# Side-chain swaps in a minibinder for a cupin domain-containing protein

The target is a cupin domain-containing protein from Phenylobacterium sp., possibly just one domain of it.

Target sequence: MRKTLSLIAVTWAAMSAGAMAQPAPPVEPDITFISAEQTAALIAKAKAERKDTAMAPVQTMVRAPGLRALVEYRVGPTPASIHEHEAELFYVLEGSGAMIVGGALTDAKRANASNFTGTGVSGGVTYPLSKGDFLLVPAGTPHYYAQVGTQGLTVMSLHIPVAP

Starting binder: MNERLEEELKLFRELLKEHREDLREFLRKGSDGGPKERFIIFLAFMHAENAEDLLERMEEAGYSEEEMEELREAVEEFAEEFEEFLKR

Modelled complex:
Amino acid sequence: MRKTLSLIAVTWAAMSAGAMAQPAPPVEPDITFISAEQTAALIAKAKAERKDTAMAPVQTMVRAPGLRALVEYRVGPTPASIHEHEAELFYVLEGSGAMIVGGALTDAKRANASNFTGTGVSGGVTYPLSKGDFLLVPAGTPHYYAQVGTQGLTVMSLHIPVAP
Amino acid sequence: MNERLEEELKLFRELLKEHREDLREFLRKGSDGGPKERFIIFLAFMHAENAEDLLERMEEAGYSEEEMEELREAVEEFAEEFEEFLKR
Repeated sequence: MRKTLSLIAVTWAAMSAGAMAQPAPPVEPDITFISAEQTAALIAKAKAERKDTAMAPVQTMVRAPGLRALVEYRVGPTPASIHEHEAELFYVLEGSGAMIVGGALTDAKRANASNFTGTGVSGGVTYPLSKGDFLLVPAGTPHYYAQVGTQGLTVMSLHIPVAP
Repeated sequence: MNERLEEELKLFRELLKEHREDLREFLRKGSDGGPKERFIIFLAFMHAENAEDLLERMEEAGYSEEEMEELREAVEEFAEEFEEFLKR
């Protein structure tokens, strides 16, 4: 609980202080390749930077315009999500857990132009997750990390834009 | 300038206002550490990330510093109220 305060305050403070005073930021460069050693370092960084259970710490692995893959390290359930215009491919790098895919969001609220969130999911299919598993969540499909193993869950998530 | 970006900015301001109302209602009821409190905290993180994305896109689209400052001020007001919530 109290660790959540620190992460949120840092995020909001960085927005308010840094963005207000700066000239136009440069376009972020592409990241075409990372090595296995760099991937291990990103995982270690995500674990070291854990501040709370409300948000999963993320690290960018590869990036191009409109296309990104992230490392996510999770230690407990987080709110359920729908990404209206992206599919998401998960690959389990370490640990274990379970994800519910499908069904309907509980207490659904729109978070932004492209996303809904909720407190959980009713219905759907539960998929256990362990190292080496792949899981595809189509665009517009609810998904929810229903369980996270005691040693955590580390995944690669590839955000795949869906063309209209 | 950008019709889609204008619509997203309008939506963001409405969602930020709605979330402030939700936060105020939750403050009256008290903190319980339960799923709804965690959900409100998650939404606050989502708004911070959304604002960062919108500011970057406004700058790329050539919005004035005054227009960008208006958005930053709205976000800052939310952050101050949210920090007060978290101190409880």

All structures and binding outcomes here are computed predictions, not measurements.

## A79K

Binder A79, in helix 3, rests against target W12. Does swapping it for lysine favour or disfavour binding?

Result: It is predicted to disfavour binding, so the starting design remains the baseline, the best design so far. The variant has no reliable placement on the target. A long, charged side chain may fit poorly where a methyl group meets the tryptophan ring.

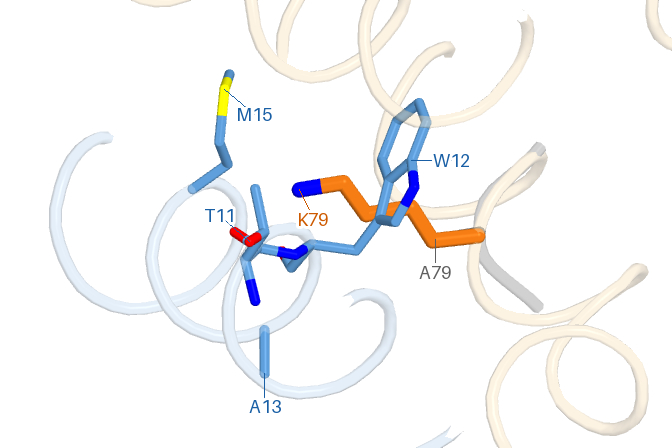
A79K overlaid on the baseline pose near target W12 and M15, with the old side chain gray, the new one orange and target residues blue. Here and below, any dashes link polar atoms that lie close in one sampled model; the text goes by what most predictions agree on, which may be fewer bonds.

## E59M

Binder E59, in helix 2, hydrogen-bonds to the backbone of target A24. True or false: with E59M, the binder no longer binds as well as the baseline?

Result: True, predicted binding is far weaker, and the swap is dropped. No dependable bound arrangement emerges. Methionine cannot reproduce the carboxylate's hydrogen bond, which may account for the loss.

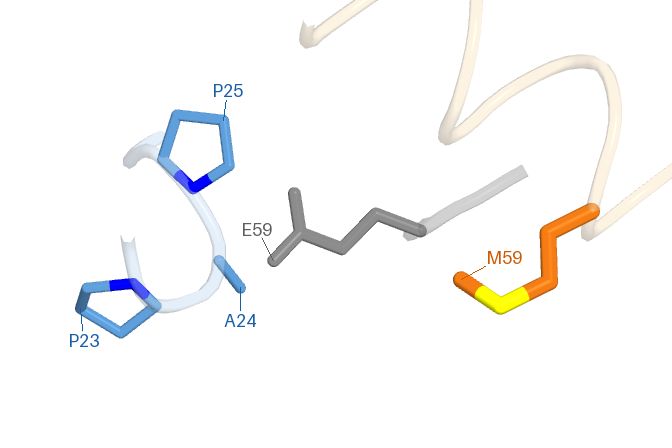
E59M overlaid on the baseline pose near target P23, A24 and P25.

## P35Y

Binder P35, in helix 2, only grazes target T119. How does a tyrosine here affect recognition of the target?

Result: Predicted recognition looks essentially the same, and the baseline stands. Y35 lies more fully against T119, but the added contact brings no evident benefit.

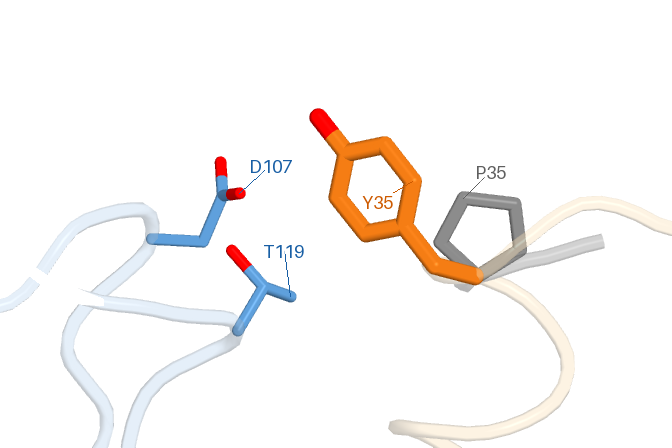
P35Y with target D107 and T119.

## E8Y

Binder E8, in helix 1, sits against A113 in a target loop. Is E8Y favourable or unfavourable for binding?

Result: Strongly unfavourable in the prediction, so E8 stays. The variant's position on the target is uncertain. Perhaps the loop edge accommodates a flexible, charged glutamate more easily than a bulky ring.

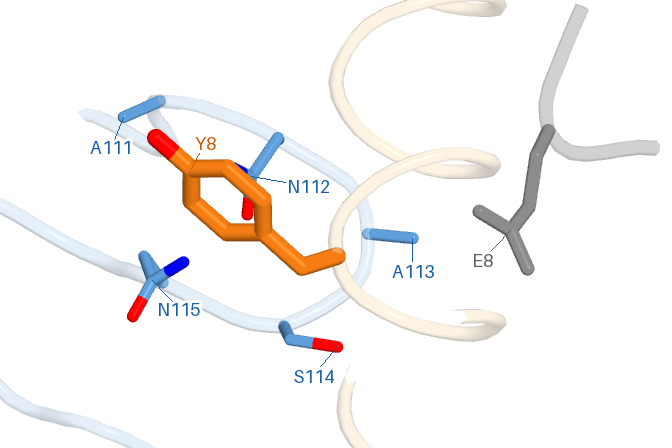
E8Y overlaid on the baseline pose near target N112, A113 and S114.

## L55Q

Binder L55, in helix 2, brushes target M15 and A19. Does glutamine here favour or disfavour binding?

Result: It disfavours modelled binding, and leucine is retained. The variant cannot be placed with confidence. A polar amide may suit these nonpolar neighbours poorly, or it may disturb the binder's own packing.

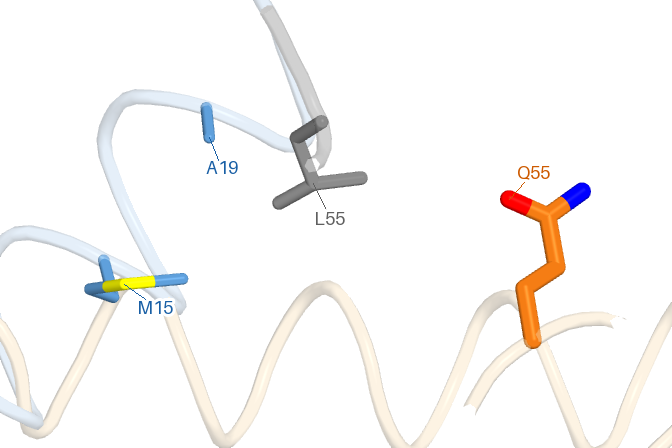
L55Q overlaid on the baseline pose near target M15 and A19.

## F45H

Binder F45, in helix 2, nestles against target L7, I8 and M55. True or false: with F45H, the binder no longer binds as well as the baseline?

Result: False; it is predicted to bind better, and this variant becomes the baseline. H45 keeps those contacts and also reaches target T4. A smaller, more polar ring plausibly suits a patch where hydrophobic residues border a threonine.

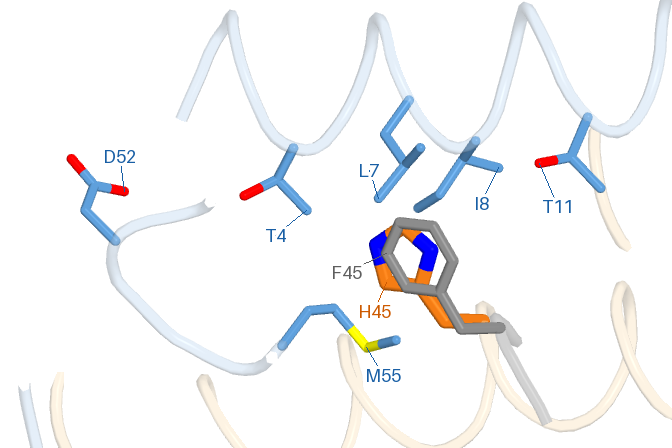
F45H with target T4, L7, I8 and M55.

## P35Y alongside H45

In the baseline carrying H45, binder P35 still just skims target T119. What does P35Y do to recognition in this setting?

Result: Predicted recognition suffers, and proline stays. This time no trustworthy complex emerges, so contacts cannot explain the difference. Since the same swap is neutral in the starting design, its effect appears to depend on the rest of the binder.

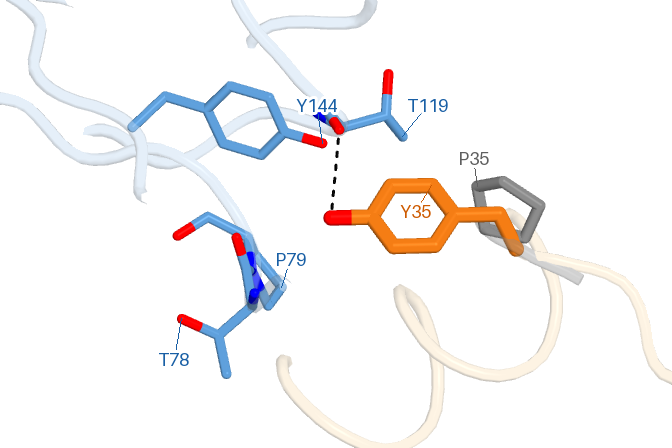
P35Y with target T78, P79, T119 and Y144.

## A79Y

Binder A79, the helix 3 residue that meets target W12 in the starting design, now becomes tyrosine. Is that favourable or unfavourable for binding?

Result: It is predicted to be highly unfavourable, and the baseline is unchanged. The variant lacks a convincing bound position. With lysine also faring poorly, the likely lesson is that this site has little room for a large side chain, whether charged or aromatic.

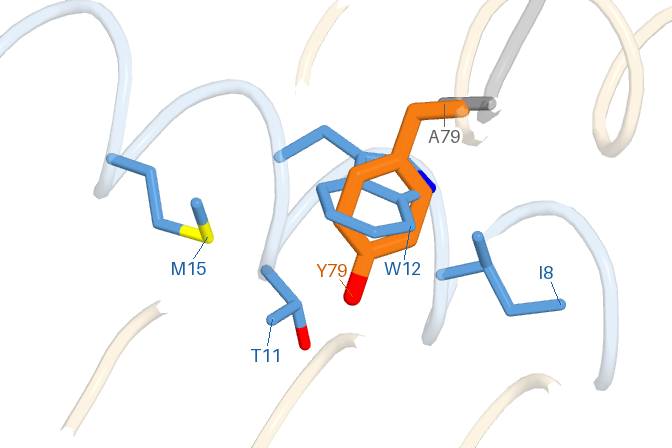
A79Y overlaid on the baseline pose near target I8, T11, W12 and M15.

## V75F

Binder V75, in helix 3, contacts target M15 in the current baseline. Does phenylalanine here favour or disfavour binding?

Result: It greatly favours predicted binding, and V75F joins F45H in the baseline. F75 lies against target W12, and binder R72 gains contact with the same tryptophan. The broad aromatic ring probably covers W12 in a way that valine cannot.

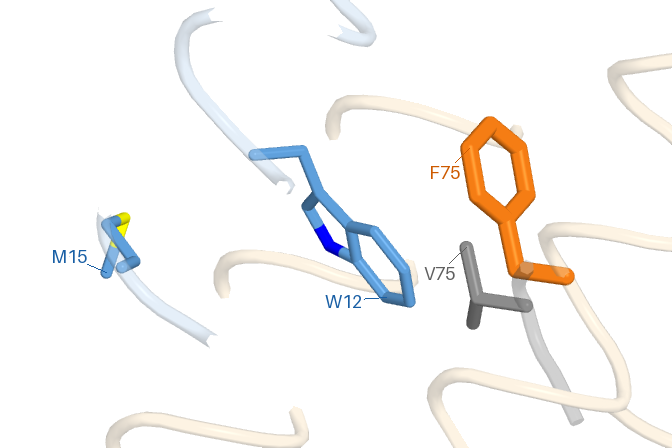
V75F with target W12 and M15.

## R38S

Binder R38, in helix 2, lightly touches target T53, A54, P77 and P79. True or false: with R38S, the binder no longer binds as well as the baseline?

Result: True, it is expected to bind less well, so arginine remains. S38 makes no lasting contact with the target. Serine is probably too short to reach these loops, suggesting that even light contacts can add up.

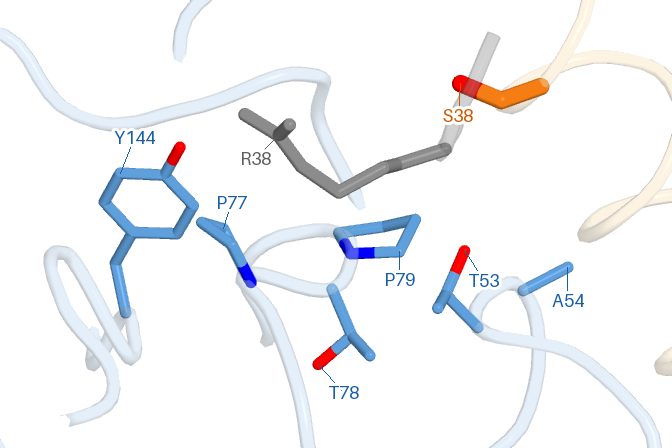
R38S with target T53, A54, P77 and P79.

## L43I

Binder L43, in helix 2, presses against T117 on a target strand. How does its isomer, isoleucine, affect recognition?

Result: Modelled recognition suffers, and the swap is set aside. I43 makes only glancing contact with T117. Isoleucine branches nearer the backbone, which likely puts less of its bulk within reach of the strand.

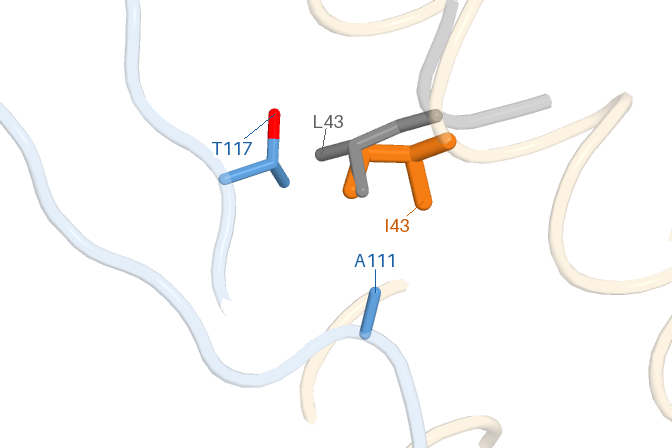
L43I with target A111 and T117.

## A48L

Binder A48, in helix 2, has marginal contact with target W12. Is A48L favourable or unfavourable for binding?

Result: Very unfavourable, as computed, and the baseline keeps alanine. L48 does pack against W12, but the binder shifts on the target. The larger side chain may act as a wedge, gaining a local contact at the expense of the overall fit.

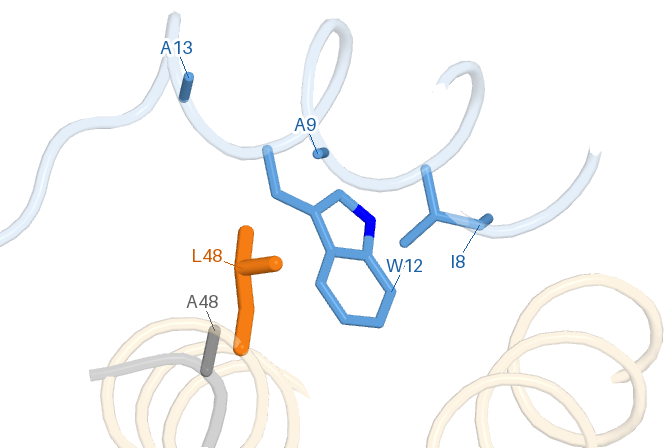
A48L with target I8, A9, W12 and A13.

## F39V

Binder F39, in helix 2, lies across target P79, K109, T117, G118 and T119. Does valine here favour or disfavour binding?

Result: It favours predicted binding, and F39V is carried into the baseline. V39 retains P79, G118 and T119 while giving up K109 and T117. Meanwhile, binder P35 and K36 settle against target T119, and binder L43 reaches target K109. The smaller side chain may let this stretch of helix sit closer.

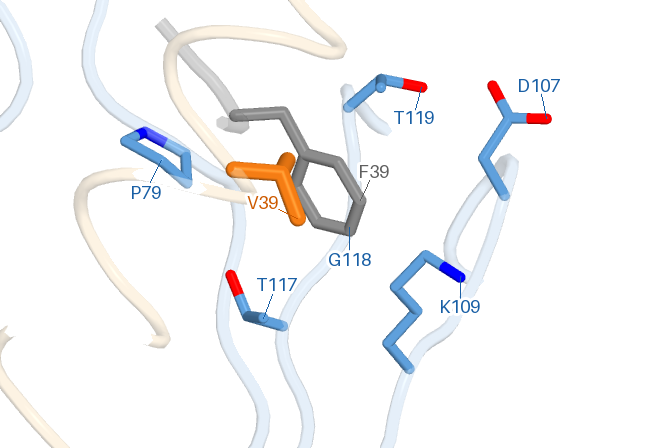
F39V with target P79, K109, T117, G118 and T119.

## E37D

Binder E37, in helix 2, has no persistent contact with the target. True or false: with E37D, the binder no longer binds as well as the baseline?

Result: False; it is predicted to bind about as well, and the baseline keeps E37. D37 does not engage the target either. Keeping the same charge at a position outside the interface presumably changes little.

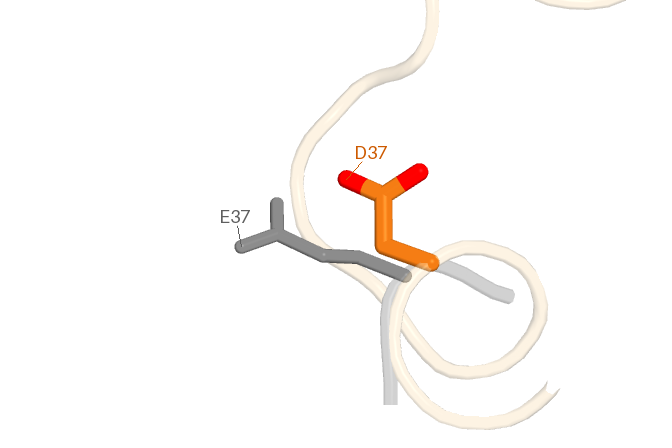
E37D, with no target residue close enough to be drawn.

## H45Y

Binder H45, in helix 2, touches target L7 and M55 in the current baseline. What is the effect of H45Y on recognition?

Result: Computed recognition is essentially unchanged, so histidine stays. Y45 keeps those contacts and adds target I8. Both residues offer a ring with a polar group, which may be why they serve about equally well.

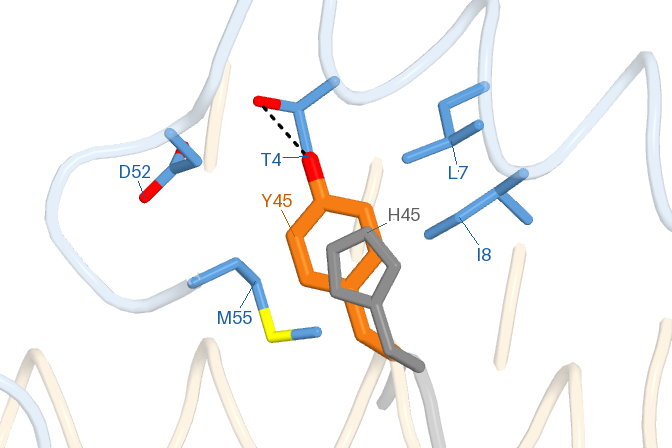
H45Y with target T4, L7, I8 and M55.

## The best design and what the target wants

The best design combines F45H, V75F and F39V. Its interface is confidently modelled, and it is predicted to bind far better than the starting design.

Final binder: MNERLEEELKLFRELLKEHREDLREFLRKGSDGGPKERVIIFLAHMHAENAEDLLERMEEAGYSEEEMEELREAFEEFAEEFEEFLKR

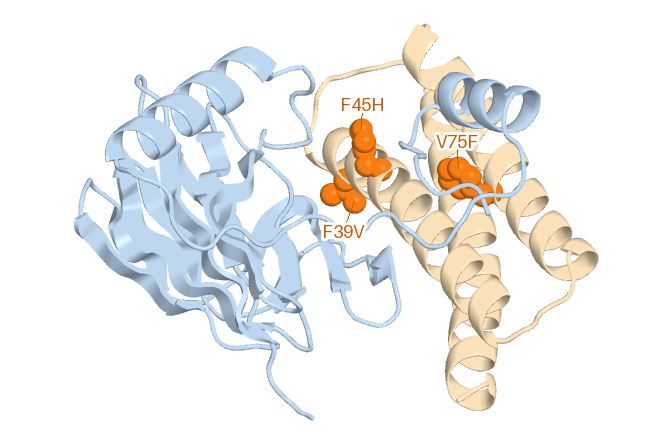
The whole final complex, with the target pale blue, the binder pale orange and the side chains changed by F39V, F45H and V75F as orange spheres.

Around target W12, the predictions favour an aromatic ring at binder position 75. Binder A51, L55, R72 and E76 also surround this tryptophan, with E76 hydrogen-bonding to it. Bulk helps only in the right place: binder positions 48 and 79 do better as alanine than as the larger residues tried, and 55 does better as leucine than as glutamine. Beside target L7 and M55, binder position 45 suits a ring with some polarity, either histidine or tyrosine.

Along the target strands from K109 to T119 and the neighbouring loops, the predictions favour a compact valine at binder position 39, leucine at 43 and a long side chain such as arginine at 38. Binder F42 also packs here, while binder D22 forms a salt bridge with target K109 and binder N50 hydrogen-bonds to target A111 and N112, although no swap tests these positions.

The predictions argue against tyrosine at binder positions 8 and 35, and against methionine at 59, even though the starting hydrogen bond from E59 is absent from the final interface. Overall, they favour side chains that let their neighbours meet the target too, since extra contact at a single position does not reliably improve the design.